# Fitting a nanobody to an ABC transporter-like protein

How do you grip a surface made largely of loops, where greasy side chains sit among charged groups and exposed backbone? That is the problem at this site on an ABC transporter-like protein. Burying a nonpolar group usually pays, but burying a polar one strips away its water at a cost.

The target: MTRLLEIRDLRASYNASEVLHGIDMNVEAGQVTALLGANGAGKTTTLRAICRFMARTSGKVTFRGQQIEDRSTEQIAVLGVGHVPDGRGTFLGLTTRENLYLGCHARKDRRAVEEDVERMYDYFPRLKERRAQQAGTLSGGEQQMLAIARALMARPALLLLDEPSFGLAPMMVRDIFAIMRRIRDEQQVAILLVEQNARIALELADTAYLLESGRIVKHGTSESMRGDDAVRRAYLGE

The starting nanobody: DVQLQESGGGLVQAGGSLRLSCAASGSVLSFKAMGWWRQAPGKEREFVARIIDNTDTKLADSVKGRFTISIDSAENTLALQMNRLKPEDTAVYYCFAVKLFQYWGQGTQVTVSS

Here is the predicted structure of the unmutated complex.
């Protein structure tokens, strides 16, 4: 019933080079949606376009029943969209604890903020151990965990994740995806997940969209995508 | 969207002083945090100083007592006052600012000769 994010004819460009050529997709409340595709297909640009960040865009984007294509990036965040960009997005100049508290910029419920910090430490115990440490000295996986935790401190309705597995050891990827599954289940946050690794993305996602050369070429449930012969051959190594 | 520009770097003799400035597009008071990192040739970047909510300051142990970080409201800049400079302070100094994302400046060279 509840369509959290609705995208219609979304186009996006950097300078004169168009990257998204009119895409349509939806994200349902409390569900995980994957956007799959090879490098250069437009995955990162899609997340940036939703947030009106770095790319010139056109088309219609509706979030929680409101058109947001003319809002600033900051206004979109206040509306309940969290964005964890590629490159981890961690505030390297600040401590782990300082990163977490800056994630609740729009919140006024101070006692609940402390409870949420403890909840982030429960999801990510390594962050608690390193709470006084400068974030720039954390491992890449710990920085990724911190970026996700900081975005969750705003209690978003929708979390945008840009290749959270990139550059991480397989065990760290497994741990982060297990934690994201717990967070989806326990906090009912919707996730739009951009991933090149279709196998692990489809394990988490409820639905998926396949992006090729700036166009959506296929979509469906994760089950139907996993069973699709073209997807299996091109993206699952079968 | 957010642009940061450092200035005030240069060559100075050991024991001398420099004042770095970082200008931002928009008001420096609008950022949740600002600060400085530095990178000497062949070394990793290192934390120098940061200010949160325009008042809560922290400096690296290596510069405590010699450097001061502040917001200059009159000039709308972040400032780093560097006193009693040492050759090991030679580095490119990068300003950073935090709002929804973290932004970096282009860097300014500080060279301290013996």
């Amino acid at each position: 019933m509840t369509r959290l994010l609705e995208i219609r004819d979304l186009r996006a460009s950097y300078n004169a080079s168009e990257v998204l050529h009119g895409i349509d997709m939806n994200v349902e409340a409390g569900q995980v949606t994957a956007l799959l595709g090879a490098n250069g297909a437009g995955k990162t640009t899609t997340l940036r376009a939703i947030c009106r960040f770095m790319a010139r865009t056109s088309g219609k984007v509706t979030f929680r029943g409101q058109q947001i294509e003319d809002r600033s990036t900051e206004q979109i965040a206040v509306l309940g969209v969290g964005h964890v960009p590629d490159g981890r997005g961690t505030f390297l100049g600040l401590t782990t604890r300082e990163n977490l508290y800056l994630g609740c910029h729009a919140r006024k419920d101070r006692r609940a903020v402390e409870e949420d910090v403890e909840r982030m430490y429960d999801y990510f115990p390594r962050l608690k151990e390193r709470r006084a440490q400068q974030a720039g000295t954390l491992s890449g996986g710990e920085q990724q965990m911190l970026a996700i935790a900081r975005a969750l401190m705003a209690r978003p309705a929708l979390l945008l994740l840009d290749e959270p597995s990139f550059g991480l050891a397989p065990m760290m990827v497994r741990d982060i995806f297990a934690i994201m599954r717990r967070i989806r289940d326990e906090q009912q946050v919707a996730i739009l997940l951009v991933e090149q690794n279709a196998r692990i993305a489809l394990e988490l996602a409820d639905t998926a969209y396949l992006l090729e050369s700036g166009r959506i070429v296929k979509h469906g449930t994760s089950e139907s995508m996993r069973g699709d012969d073209a997807v299996r051959r091109a993206y699952l190594g079968e | 969207d957010v642009q940061l520009q450092e200035s005030g770097g240069g060559l100075v003799q050991a024991g001398g002083s420099l004042r770095l400035s970082c200008a931002a597009s928009g008001s420096v008071l609008s950022f949740k945090a600002m600060g400085w990192w530095r990178q000497a040739p062949g070394k990793e970047r290192e934390f120098v100083a940061r200010i949160i909510d325009n008042t809560d300051t922290k400096l690296a142990d290596s510069v405590k007592g010699r450097f001061t970080i502040s917001i200059d409201s009159a000039e709308n800049t972040l400032a780093l006052q560097m006193n009693r400079l040492k050759p090991e302070d030679t580095a490119v100094y990068y300003c950073f600012a935090v709002k929804l994302f973290q932004y970096w400046g282009q860097g300014t060279q500080v060279t301290v000769s013996s």

Every structure and binding change here is computed, not measured, and reflects how a structure prediction model rates each variant's interface. Residues are numbered sequentially along each chain, not by an antibody scheme. Each round edits the template, the best nanobody so far, in one of its binding loops (CDRs).

## Round 1: What does Asp53Gln do in CDR2?

Result: The variant is predicted to bind more tightly and becomes the template. Aspartate has no lasting contact with the target, whereas glutamine rests against the target's His105. The longer, neutral side chain probably helps by reaching that ring.

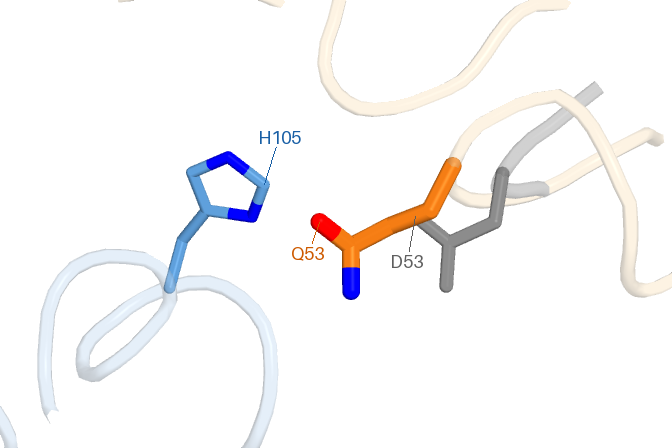
Asp53Gln, with the old side chain in gray, the new one in orange and the target's His105 in blue. Throughout, dashed lines are the polar contacts of just the one model drawn; only those that persist from model to model count as bonds in the text.

## Round 2: How does Val98Ile fare in CDR3?

Result: It is predicted to bind more weakly, so valine stays. Isoleucine keeps valine's contact with the target's Phe91 and adds Leu94. More contact need not mean a better fit, and the extra carbon may crowd this spot.

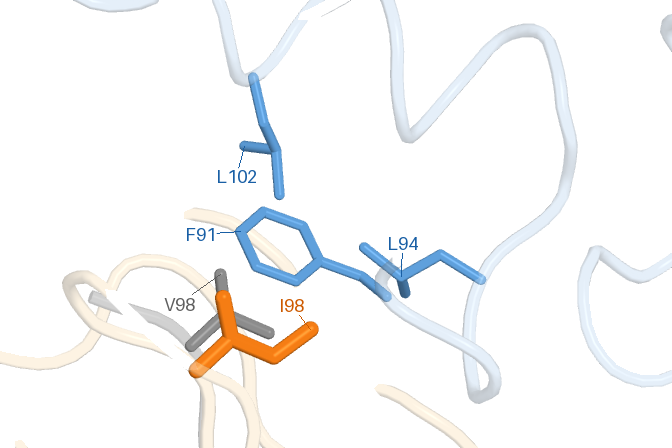
Val98Ile beside the target's Phe91, Leu94 and Leu102.

## Round 3: What follows from Gln102Glu in CDR3?

Result: This design is predicted to bind more tightly, and the edit joins the template. Both residues lie against the target's Phe91 and Leu92 and hydrogen-bond to the backbone of Leu92 and Gly93. Glutamate adds a hydrogen bond from its own backbone to the target's Arg88, and its negative charge may also suit that arginine.

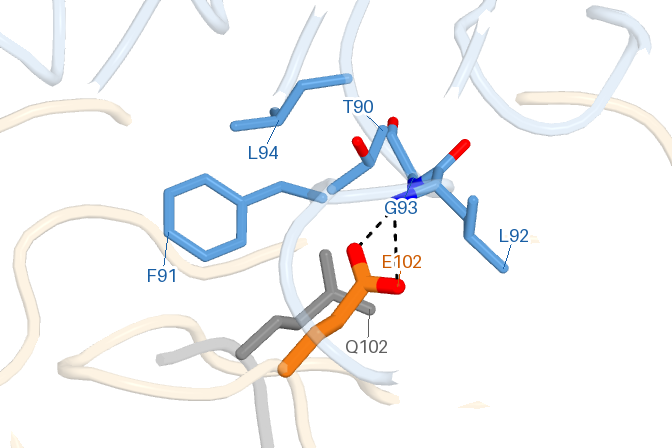
Gln102Glu along the target's Thr90 to Leu94.

## Round 4: What happens with Phe96Tyr in CDR3?

Result: The nanobody is predicted to bind far more weakly, and the edit is dropped. Both rings sit against the target's Gly93 and Leu94, and tyrosine even adds a hydrogen bond to the Gly93 backbone. Accommodating and dehydrating its hydroxyl may cost more than that bond returns.

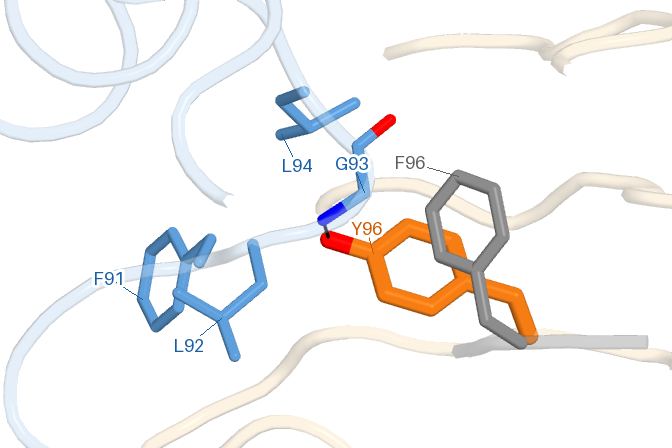
Phe96Tyr beside the target's Phe91 to Leu94.

## Round 5: How does Tyr103Trp play out in CDR3?

Result: Predicted binding is about the same, so the template stands. Either ring only grazes the target's Arg88, suggesting a peripheral position. Nearby, the binder's Leu100 shifts from the target's Phe53 to Thr73.

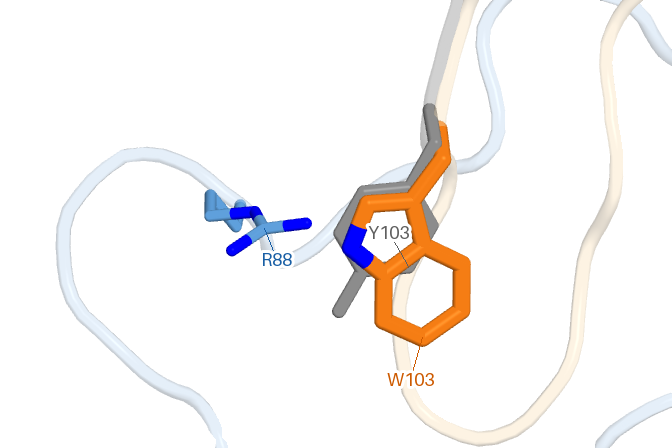
Tyr103Trp near the target's Arg88.

## Round 6: What does Phe101Leu do in CDR3?

Result: There is little change in predicted binding, and phenylalanine stays. Its ring meets the target's Phe53, Pro85 and Arg88, while leucine gives up Arg88. Nonpolar contact with Phe53 and Pro85 seems sufficient, even without an aromatic ring.

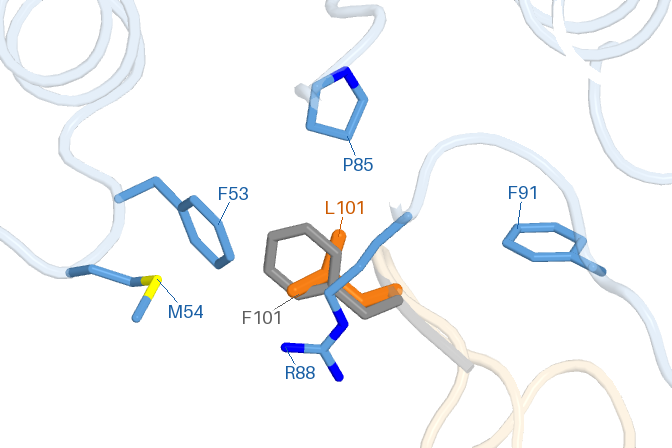
Phe101Leu among the target's Phe53, Pro85 and Arg88.

## Round 7: What comes of Val98Ala in CDR3?

Result: The variant is predicted to bind far more weakly and is set aside. Alanine still touches the target's Phe91, as valine does, but presumably fills less of the space. With isoleucine also losing ground, this position appears sensitive to size in both directions.

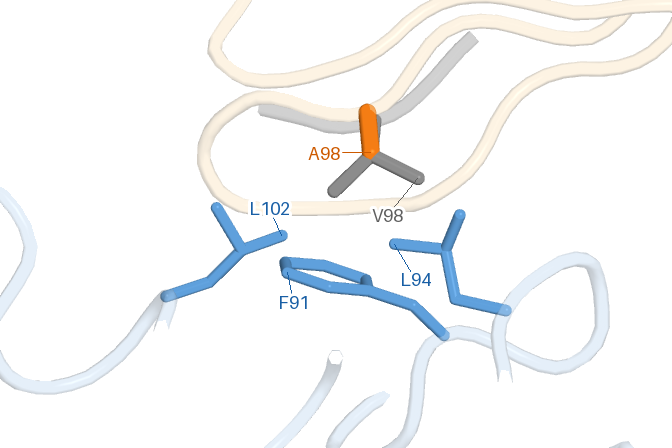
Val98Ala with the target's Phe91, Leu94 and Leu102.

## Round 8: How does Leu100Gly fare in CDR3?

Result: With glycine, the design is predicted to bind more weakly, so the template is unchanged. Leucine leans on the target's Phe53, while glycine merely brushes Phe91. Removing the side chain sacrifices that packing and may loosen the loop.

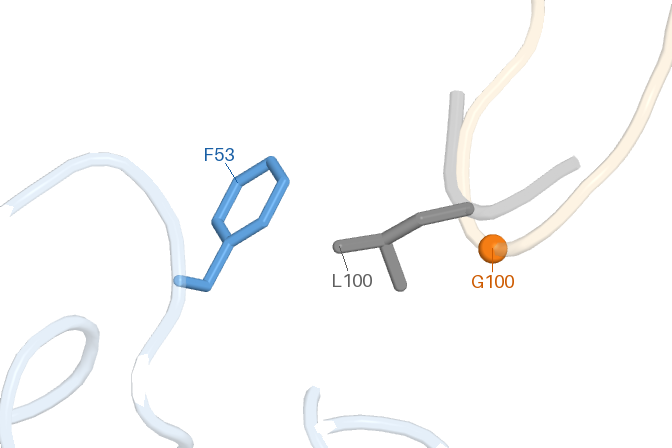
Leu100Gly beside the target's Phe53.

## Round 9: What happens with Phe101Asn in CDR3?

Result: It is predicted to bind more weakly and is not kept. Phenylalanine's contacts with the target's Phe53, Pro85 and Arg88 give way to glancing ones with Phe53 and Phe91. A small polar amide apparently cannot supply the nonpolar surface that phenylalanine or leucine does.

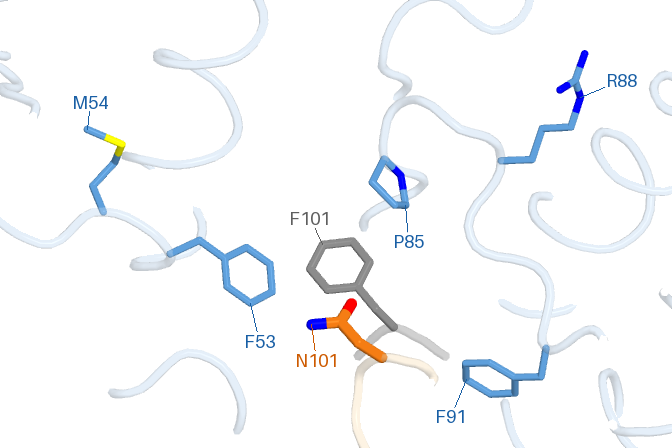
Phe101Asn amid the target's Phe53, Pro85, Arg88 and Phe91.

## Round 10: What follows from Arg50Tyr in CDR2?

Result: This variant is predicted to bind far more weakly, so arginine remains. Arginine lies against the target's Leu94 and forms a salt bridge with Glu98. The tyrosine variant cannot be placed reliably on the target, leaving its contacts unknown, but losing the charge pair is a plausible cause.

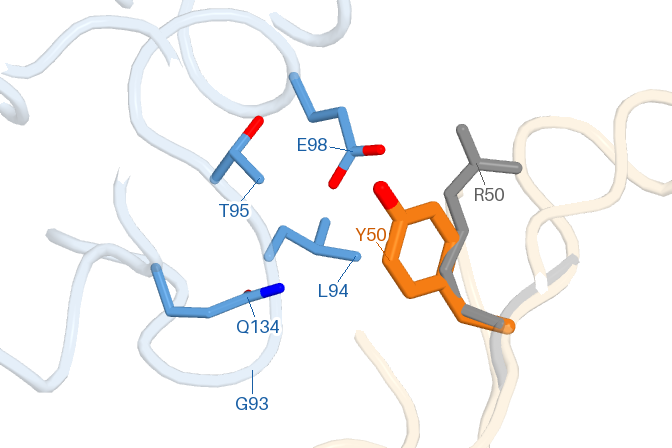
Arg50Tyr laid onto the template's pose, with the target's Leu94 and Glu98.

## Round 11: What does Leu100Ile do in CDR3?

Result: Predicted binding holds roughly level, and the edit is not adopted. Isoleucine retains leucine's contact with the target's Phe53 and adds Thr73, while the binder's Phe101 picks up the target's Met54. This extra packing brings no evident benefit.

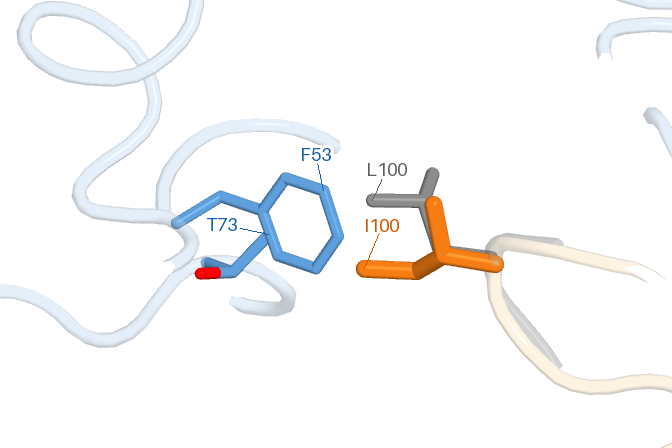
Leu100Ile with the target's Phe53 and Thr73.

## Round 12: How does Lys32Ile play out in CDR1?

Result: The design is predicted to bind more weakly, and lysine stays. Lysine touches the target's His105, while isoleucine touches both His105 and Leu102. The contacts do not explain the loss.

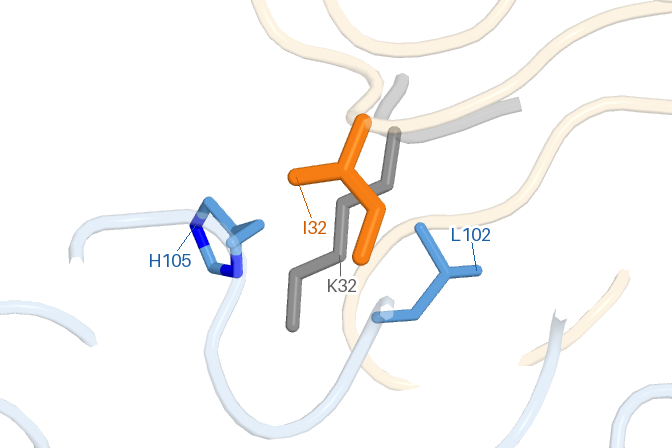
Lys32Ile near the target's Leu102 and His105.

## Round 13: What comes of Phe96Ile in CDR3?

Result: It is predicted to bind far more weakly and is discarded. Phenylalanine covers the target's Gly93 and Leu94, but isoleucine finds no stable partner. Other contacts rearrange too, and the binder's Trp37 loses its hydrogen bond to the target's Gly93 backbone. Together with the tyrosine result, this suggests a need for a flat ring without a polar tip.

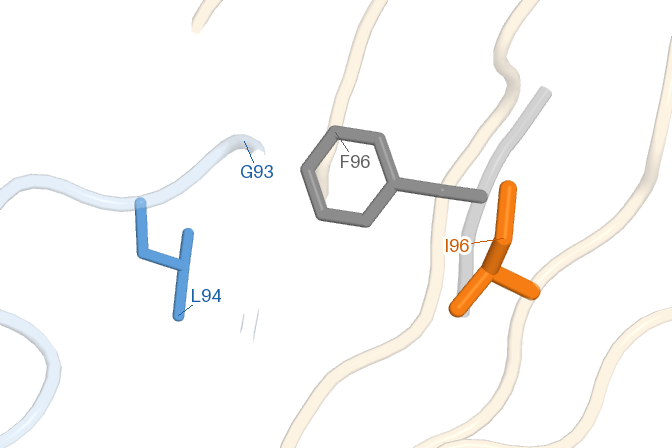
Phe96Ile beside the target's Gly93 and Leu94.

## Round 14: How does Phe101Arg fare in CDR3?

Result: The nanobody is predicted to bind more weakly, so the template stands. Arginine keeps contact with the target's Phe53 and hydrogen-bonds to His83, but loses Pro85 and Arg88. The binder's Leu100 also moves from the target's Phe53 to Thr73 and Glu74. As with asparagine, a polar group seems a poor trade for nonpolar packing here.

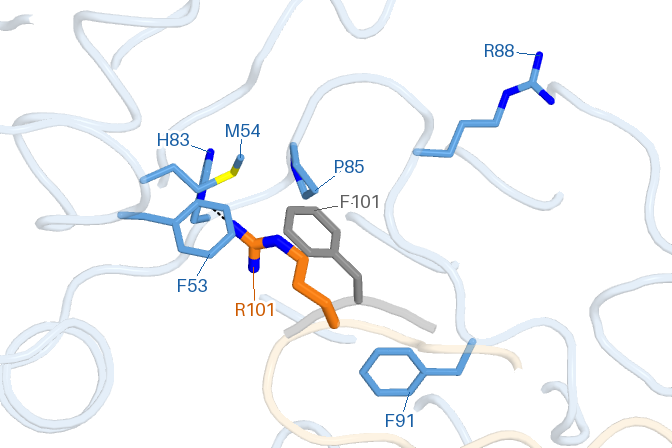
Phe101Arg among the target's Phe53, His83, Pro85 and Arg88.

## Round 15: What happens with Lys58Tyr in CDR2?

Result: The variant is predicted to bind far more weakly, and lysine is retained. Lysine only skims the target's Thr95 and Glu98, and tyrosine skims Glu98, so direct contact explains little. Lost attraction to that glutamate may matter, as may shifts elsewhere. The binder's Trp37, Leu100 and Phe101 all lose interactions, though its Gln53 and Leu100 gain others.

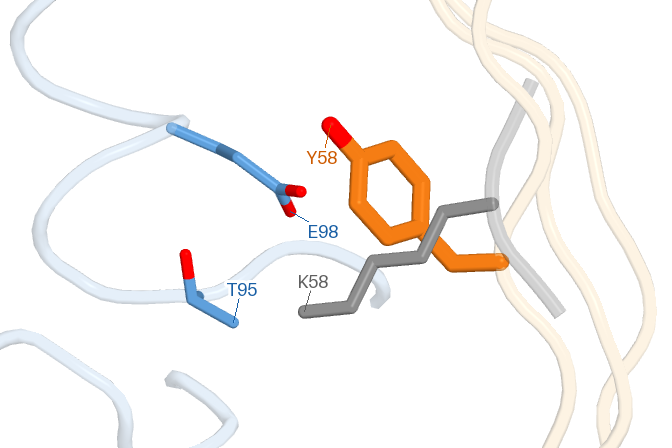
Lys58Tyr near the target's Thr95 and Glu98.

## Round 16: What does Leu100His do in CDR3?

Result: This design is predicted to bind more tightly and becomes the template. Histidine preserves leucine's contact with the target's Phe53, adds Thr73 and His83, and hydrogen-bonds to His83. Since isoleucine reaches Thr73 without benefit, the His83 interaction is the likelier source of the gain.

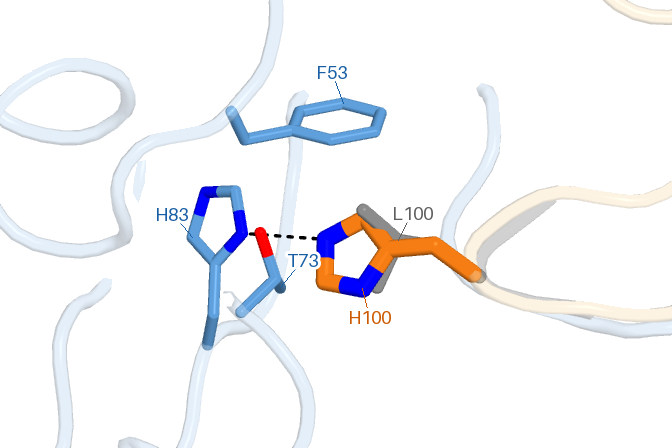
Leu100His with the target's Phe53, Thr73 and His83.

## The final design

The best design carries Asp53Gln, Gln102Glu and Leu100His. It is predicted to bind far more tightly than the start, with a confidently modelled interface.

Its sequence: DVQLQESGGGLVQAGGSLRLSCAASGSVLSFKAMGWWRQAPGKEREFVARIIQNTDTKLADSVKGRFTISIDSAENTLALQMNRLKPEDTAVYYCFAVKHFEYWGQGTQVTVSS

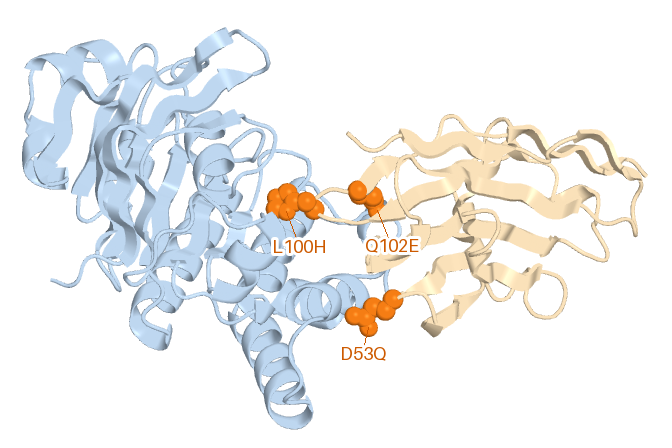
The final complex, with the target in pale blue, the binder in pale orange and the side chains changed from the start as orange spheres.

## What this target wants

The predictions favor a close fit along the target's Phe91 to Leu94 loop. On the binder, that means phenylalanine at 96, a valine-sized group at 98 and glutamate at 102, which hydrogen-bonds to the loop's backbone, as does framework Trp37.

They also favor positive charge facing the target's Glu98, which forms salt bridges with the binder's Arg50 and Lys58 in the final model. Around the target's Phe53, binder position 101 does best with a sizeable nonpolar group, and 100 with histidine, which both packs and hydrogen-bonds. Near the target's His105, the binder's Lys32 and Gln53 are preferred, although Gln53 has no steady contact in the final model.

The changes to avoid are resizing 98, removing the side chain at 100, making 101 polar, swapping the ring at 96 for tyrosine or isoleucine, and giving up the positive residues at 32, 50 or 58. Added contacts alone are a poor guide, since several variants gain them and are still predicted to bind more weakly.